Scientist: The target is a DUF1579 domain-containing protein: MGDFDFYVGTWNVVNRRLRERLTGSDEWEEFPGVSVAHGFFGGGGNFDEITFPTKGFSGATLRIFDPSTEQWSIYWMNSGRGELEQPPMVGRFVDGVGRFYADDKHEGRPVRCRFIWSEITATTARWEQAFSVDGERTWETNWIMTSTRAAD

The starting binder is a nanobody: EVQLVESGGRLVRTGGSLRLSCAASGFTKRIYQMGWFRQAPGKEREVVAAIVIYNGITWHADSVKGRFTISRDNAKNTVYLQMNSLKPEDTAVYYCAAYTRGGEDDDAPNYWGQGTQVTVSS

Predicted structure:
């Protein structure tokens, strides 16, 4: 489908992440990231590695399009855990905004997880993660990535 | 145990240059990332530059971008900080640091060197 083709290349990322999730806290941390993304399957696949230099770890994301459902599956991997996180986030882009969902857990507590990709241009992109514990009635955003394409 | 030994700190004049070195030893743990931090008198320790060992990606804080460059010697477990166009505000103890776990459990490096003093005179 090609919906993630915009992300191919190298990106400087400003991360804002909530220090405590689902506690009512509004304490955020900010840290840099560098993402390098590649396309494959002619736009049906996308992979990136993001490195967080001040945190000492990297993550990787695999994104695969299913033509039969016209949806993407998004899988996360952490450099320190040696596992592919399950289940994937599943969703699609509508009018330039990507929304993706999965059931997950946070410290043993069931949560609904949401990714939003938005504000996409040739040189910028925004991603956010949010949790809901009330059937998607309310959402707590807990991680925001503001990305700018790196100069060559 | 990973051990980090810094060298190269000294007194230099404003506008001068200096190269810091950090040698890492200890084969029992893989080093994922190394960095340079600094602590000026009365201030908190802050990250200045970092390098991811396995892929060579570097990062520099805005306050030093264009003036400082982190690099490594692939033949040795050594990282460098090339410091150009030095300013009095760069006066600090500079620390080498290493991350060995590769996970998101800790906001701080696992290992630190003892530090090397850099003083930039007016």
């Amino acid at each position: 489908m090609g919906d993630f083709d915009f992300y191919v290349g190298t990106w400087n990322v400003v991360n804002r992440r909530l220090r405590e999730r689902l506690t009512g806290s509004d304490e955020w941390e900010e840290f840099p990231g560098v993402s390098v993304a590649h396309g494959f399957f002619g736009g049906g696949g996308n992979f990136d590695e993001i490195t967080f230099p001040t945190k000492g770890f990297s993550g990787a994301t695999l994104r695969i399009f299913d033509p039969s459902t016209e949806q993407w599956s998004i899988y996360w991997m952490n450099s320190g855990r040696g596992e592919l996180e399950q289940p994937p986030m599943v969703g699609r882009f509508v009018d330039g905004v990507g929304r993706f969902y999965a059931d997950d857990k946070h410290e043993g507590r069931p949560v609904r997880c949401r990714f939003i990709w938005s504000e996409i241009t040739a040189t910028t992109a925004r991603w956010e993660q949010a949790f809901s514990v009330d059937g998607e009635r309310t959402w707590e955003t807990n991680w925001i990535m503001t990305s700018t394409r790196a100069a060559d | 145990e990973v051990q980090l030994v810094e060298s190269g700190g000294r007194l230099v004049r404003t506008g001068g240059s200096l190269r810091l070195s950090c040698a890492a030893s200890g084969f029992t743990k893989r080093i994922y990332q190394m960095g340079w931090f600094r602590q000026a008198p009365g201030k908190e320790r802050e990250v200045v530059a970092a390098i991811v060992i396995y892929n060579g990606i570097t990062w520099h804080a805005d306050s030093v971008k264009g003036r400082f460059t982190i690099s490594r010697d692939n033949a040795k477990n050594t990282v460098y900080l090339q410091m150009n166009s030095l300013k009095p505000e760069d006066t600090a103890v500079y620390y080498c640091a290493a991350y060995t776990r590769g996970g998101e459990d800790d906001d701080a490096p696992n290992y630190w060197g003892q530090g090397t003093q850099v003083t930039v005179s007016s």

All structures and binding effects here are computed from models, not measured.

Would V to Y at binder position 52, with Y to Q at position 54, help or hurt the interaction?

Colleague: Hurt, and badly, the predictions say. In the template, our best design so far, CDR2 residue V52 rests against target T51, while Y54 lies against target E49 and hydrogen-bonds to E49 and S58. The mutant cannot be placed reliably, so neither edit can be singled out.

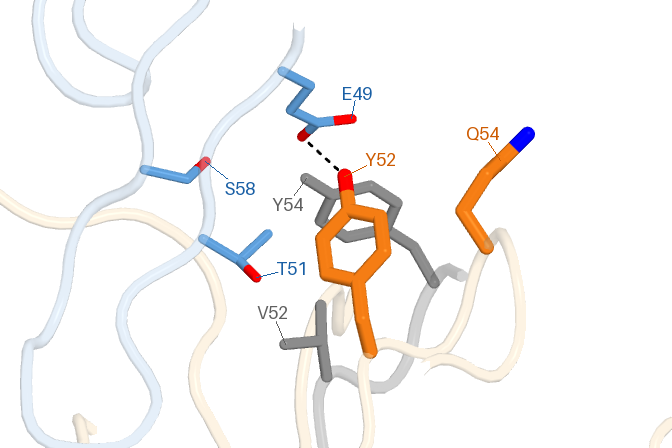
V to Y at position 52 and Y to Q at position 54, with old side chains gray, new ones orange, and target E49, T51 and S58 blue. Dashes in these pictures mark polar contacts in a single prediction; the text counts only contacts that most of the models share.

Scientist: Is binding impaired by D to T at position 107?

Colleague: No, it's predicted to be preserved. In CDR3, D107 forms salt bridges with target R19 and K55 but sits near the like-charged E29. Threonine only grazes target T54 and K55. Lost attraction and relieved repulsion may roughly cancel. The template keeps D107.

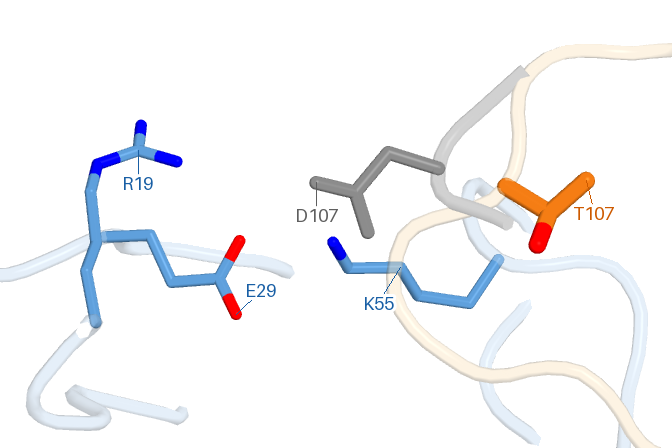
D to T at position 107, with target R19, E29 and K55.

Scientist: Would Y to L at position 54 disrupt binding?

Colleague: Yes, predicted binding is severely disrupted, so Y54 stays. No dependable pose emerges. Leucine is hydrophobic but has neither ring nor hydroxyl, which suggests that greasy bulk cannot replace tyrosine's contacts with target E49 and S58.

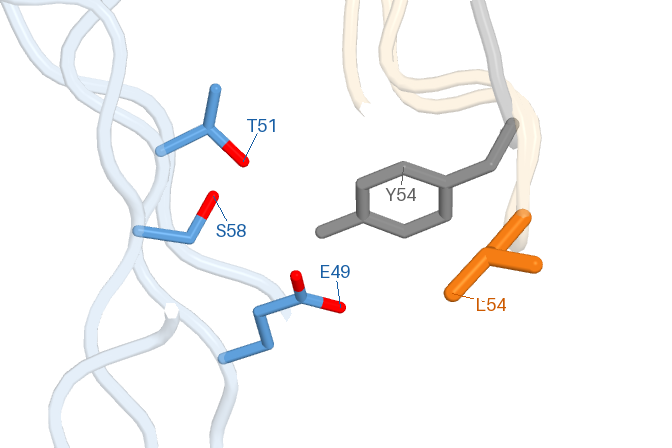
Y to L at position 54, with target E49, T51 and S58.

Scientist: If the binder carried G to Y at position 102, would its binding get stronger?

Colleague: No, modelled binding stays about the same. Glycine's backbone hydrogen bond to the backbone of target G80 gives way to tyrosine packing against target S79, and binder E104 picks up contact with target R81. It looks like an even trade, and the template is unchanged.

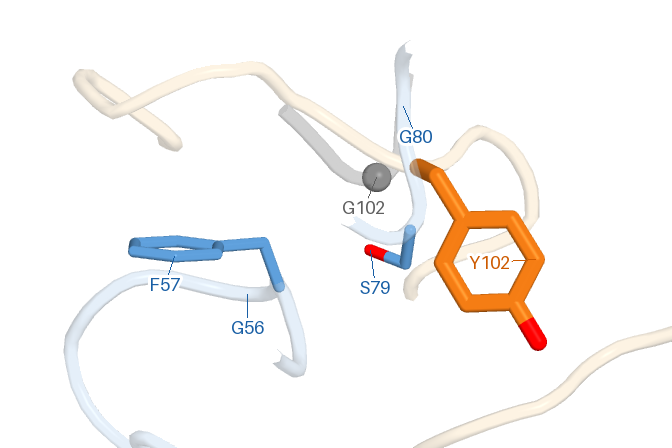
G to Y at position 102, with target G56, F57, S79 and G80.

Scientist: Does R to V at position 101, with D to Y at position 105, favor or disfavor binding?

Colleague: The pair favors predicted binding, and both edits enter the template. Neither CDR3 position touches the target consistently, before or after. Elsewhere, binder Y32 gains a hydrogen bond to target F57's backbone, binder N55 gains one to target T51, and binder V52 meets target P53. Binder D107 loses its salt bridge to target K55. The benefit may be indirect, through how the loops settle, and can't be assigned to either edit.

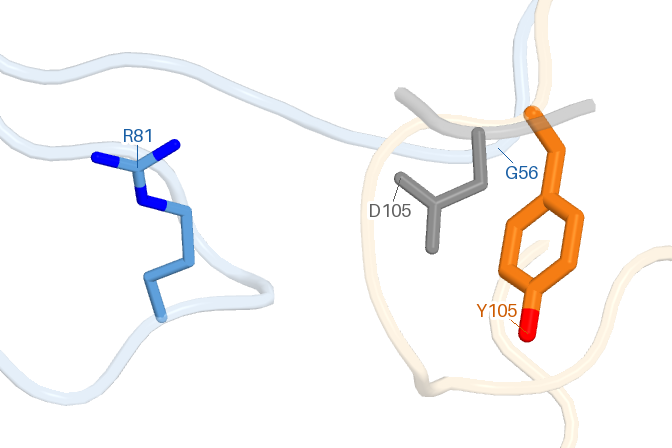
D to Y at position 105, with target G56 and R81.

Scientist: Would a mutant with Y to I at position 32 and W to T at position 59 lose its grip?

Colleague: Yes, its grip is expected to loosen greatly, so both edits are dropped. In CDR1, Y32 lies along target K55, G56 and F57, hydrogen-bonding to S58 and the F57 backbone. In CDR2, W59 covers target P32, P53 and T54. Smaller side chains probably sacrifice that broad aromatic packing, though the mutant has no trustworthy pose to confirm it.

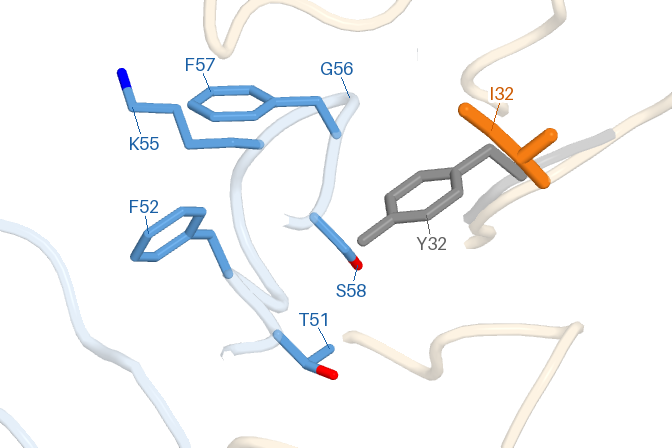
Y to I at position 32, with the mutant laid onto the earlier design's pose beside target K55, G56, F57 and S58.

Scientist: Would Q to S at position 33 help or hurt?

Colleague: Help, by prediction, and S33 joins the template. Serine keeps the hydrogen bond that glutamine makes to target P53's backbone, and binder D107 regains its salt bridge with target K55. A shorter side chain may make the same bond with less crowding and less flexibility to give up.

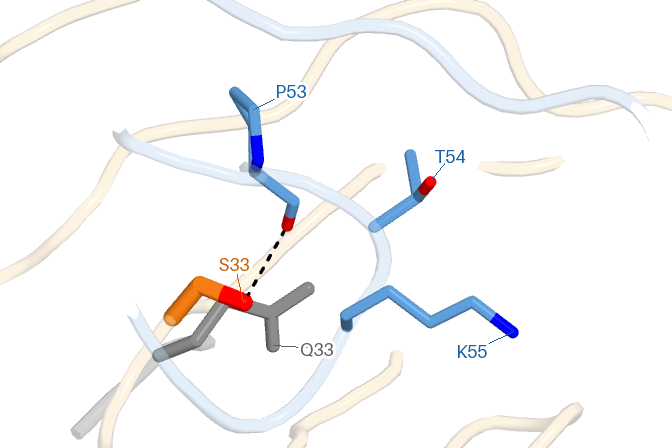
Q to S at position 33, with target P53, T54 and K55.

Scientist: Is binding impaired by D to S at position 106?

Colleague: No, it's preserved in the model. This position hydrogen-bonds to target K55 through its own backbone, as serine also does, which may be why the side chain matters little. Binder V47 and I57 lose contact with target T54 and T51, respectively, at no evident cost. The template retains D106.

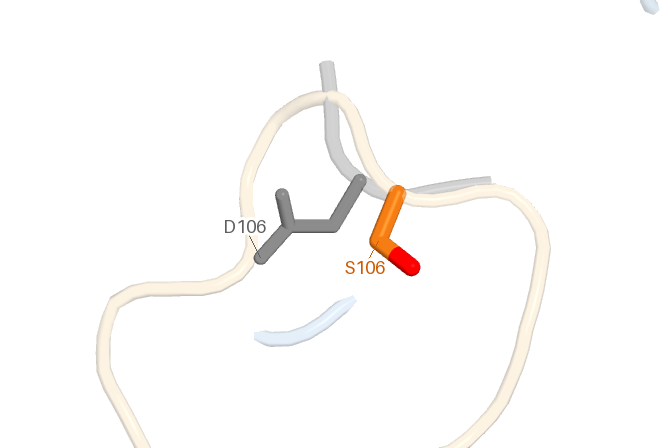
D to S at position 106, with no target residue close enough to be drawn.

Scientist: Would E to Y at position 104, with Y to W at position 105, disrupt binding?

Colleague: Yes, computed binding weakens, and neither is kept. In the template, E104 contacts target F57 and hydrogen-bonds through its backbone to target R17. Binder Y105 by now leans on R17 and hydrogen-bonds to target R21. In the mutant, Y104 packs against target F57, N78 and R81, while W105 only brushes target R17 and R81. The added packing apparently doesn't repay the lost hydrogen bonds, but either edit could be responsible.

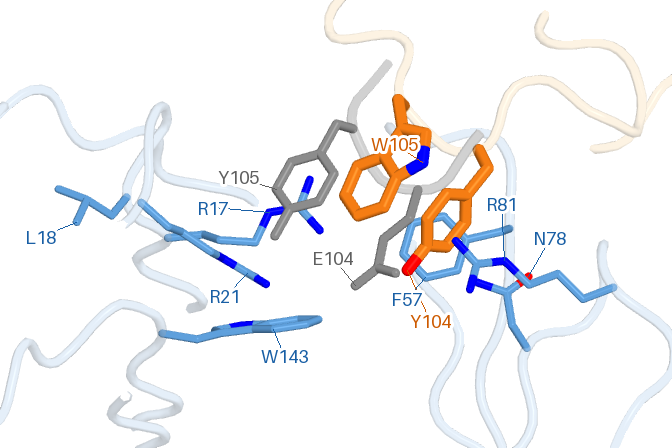
E to Y at position 104 and Y to W at position 105, with target R17, R21, F57, N78 and R81.

Scientist: With Y to R at position 32 and Y to D at position 54, would binding get stronger?

Colleague: No, it's predicted to weaken sharply instead, so the template stands. Arginine still reaches target G56, F57 and S58, but loses tyrosine's packing with target K55 and its hydrogen bonds to the F52 and F57 backbones. Binder D54 makes no lasting contact. It is short, and its charge probably suits the acidic target E49 poorly.

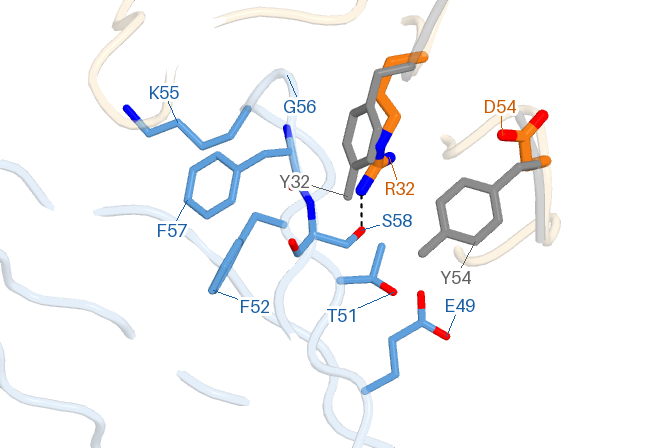
Y to R at position 32 and Y to D at position 54, with target E49, F52, K55, G56, F57 and S58.

Scientist: Does Y to N at position 54 favor or disfavor binding?

Colleague: It strongly disfavors modelled binding and is discarded. Asparagine holds no stable contact with the target, and binder Y32 also loses its hydrogen bond to target S58. Since both polar asparagine and nonpolar leucine fare badly, the site seems to need tyrosine's combination of reach, ring and hydroxyl.

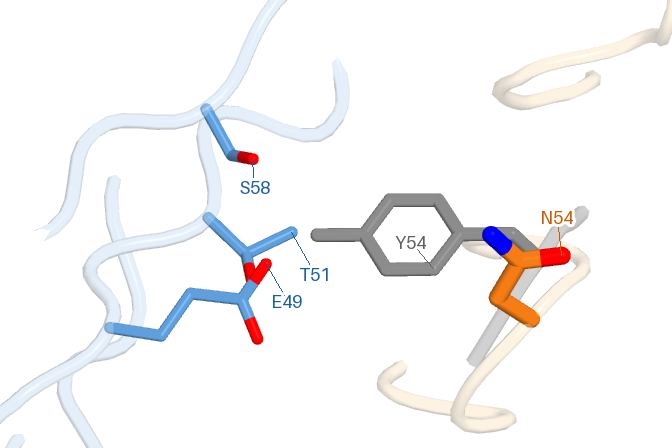
Y to N at position 54, with target E49, T51 and S58.

Scientist: Would the mutant with T to L at position 100 lose its grip?

Colleague: No, its predicted grip tightens, and L100 goes into the template. Both residues merely skim target G56. Binder V47 loses its packing with target T54, and binder Y99 its hydrogen bond to that residue's backbone. These contacts don't explain the gain.

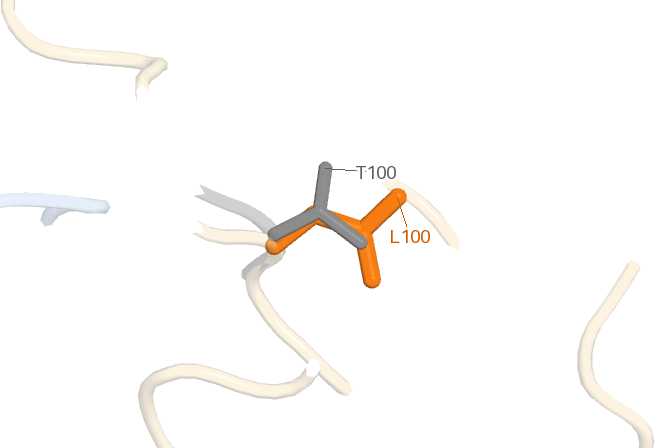
T to L at position 100, with no target residue near enough to be drawn.

Scientist: Would Y to I at position 32, on its own, help or hurt?

Colleague: Hurt, with a large predicted loss, so Y32 remains. Isoleucine touches only target G56, giving up the packing with target K55 and F57 and the hydrogen bonds to S58 and the F52 and F57 backbones. Binder E104 also loses a salt bridge to target R17. This edit is damaging even with binder W59 intact, probably because isoleucine offers neither a flat ring nor a hydroxyl.

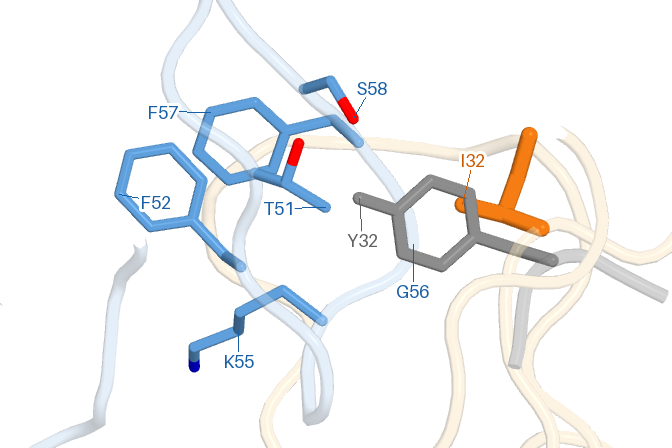
Y to I at position 32, with target F52, K55, G56, F57 and S58.

Scientist: Is binding impaired by S to W at position 33, with Y to A at position 99?

Colleague: Yes, heavily impaired in the predictions, and neither carries forward. Tryptophan trades serine's bond to target P53's backbone for one to K55's, and presses against target T51, P53 and T54. Binder Y99 packs against target T54 and K55, whereas alanine scarcely reaches K55 and G56. The pose shifts, and despite some new contacts, binder Y32 loses its hold on target F52, K55 and G56. Bulk at 33 may displace the binder, though removing the ring at 99 could also contribute.

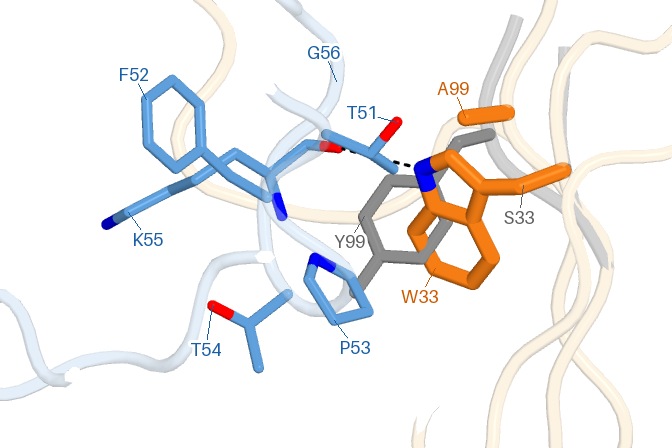
S to W at position 33 and Y to A at position 99, with the old binder laid onto the new pose beside target T51 through G56.

Scientist: Would S to Y at position 33, with E to S at position 104, disrupt binding?

Colleague: Yes, severe disruption is predicted, leaving the template as it is. The mutant's placement is too uncertain to read contacts from. Tyrosine may crowd the spot where S33 bonds to target P53. Serine at 104 cannot supply the salt bridges E104 now makes with target R17 and R81, and may not reach target F57 or N78. The two effects can't be separated.

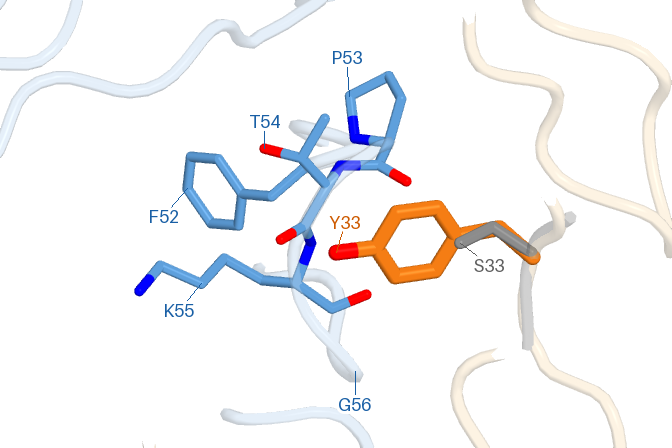
S to Y at position 33, with the mutant laid onto the earlier design's pose beside target F52 through G56.

Scientist: Which design is best overall?

Colleague: The one carrying Q to S at position 33, T to L at position 100, R to V at position 101 and D to Y at position 105. It is predicted to bind far better than the start, with a confidently modelled interface.

Its sequence is: EVQLVESGGRLVRTGGSLRLSCAASGFTKRIYSMGWFRQAPGKEREVVAAIVIYNGITWHADSVKGRFTISRDNAKNTVYLQMNSLKPEDTAVYYCAAYLVGGEYDDAPNYWGQGTQVTVSS

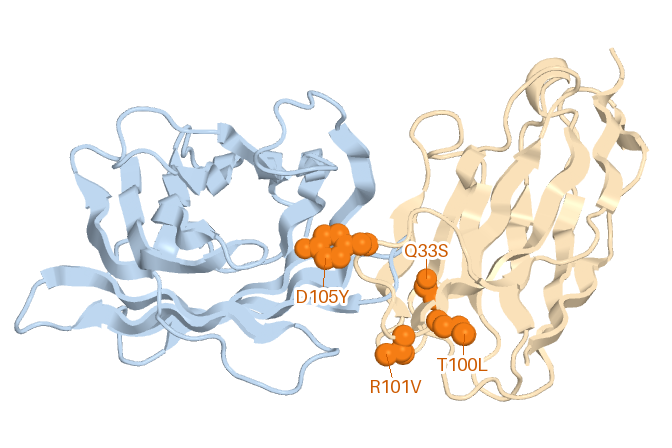
The whole final complex, with the target pale blue, the binder pale orange, and side chains that differ from the start as orange spheres.

Scientist: So what does this target want from a binder?

Colleague: Above all, the predictions favor tyrosines at binder positions 32 and 54, which combine packing with hydrogen bonds along the target stretch from E49 to S58. Around them, binder V52, I57, W59 and Y99 supply hydrophobic and aromatic contact, though none is changed alone. Position 33 does best with small, polar serine at target P53's backbone.

In CDR3, the predictions favor L100 and the V101 and Y105 pair, possibly for indirect reasons. Acidic E104 suits target R17 and R81, although it is only changed in combination. Binder positions 102, 106 and 107 tolerate the substitutions tried. Avoid replacing either key tyrosine, and be wary of large aromatics at 33 or of removing the acid at 104.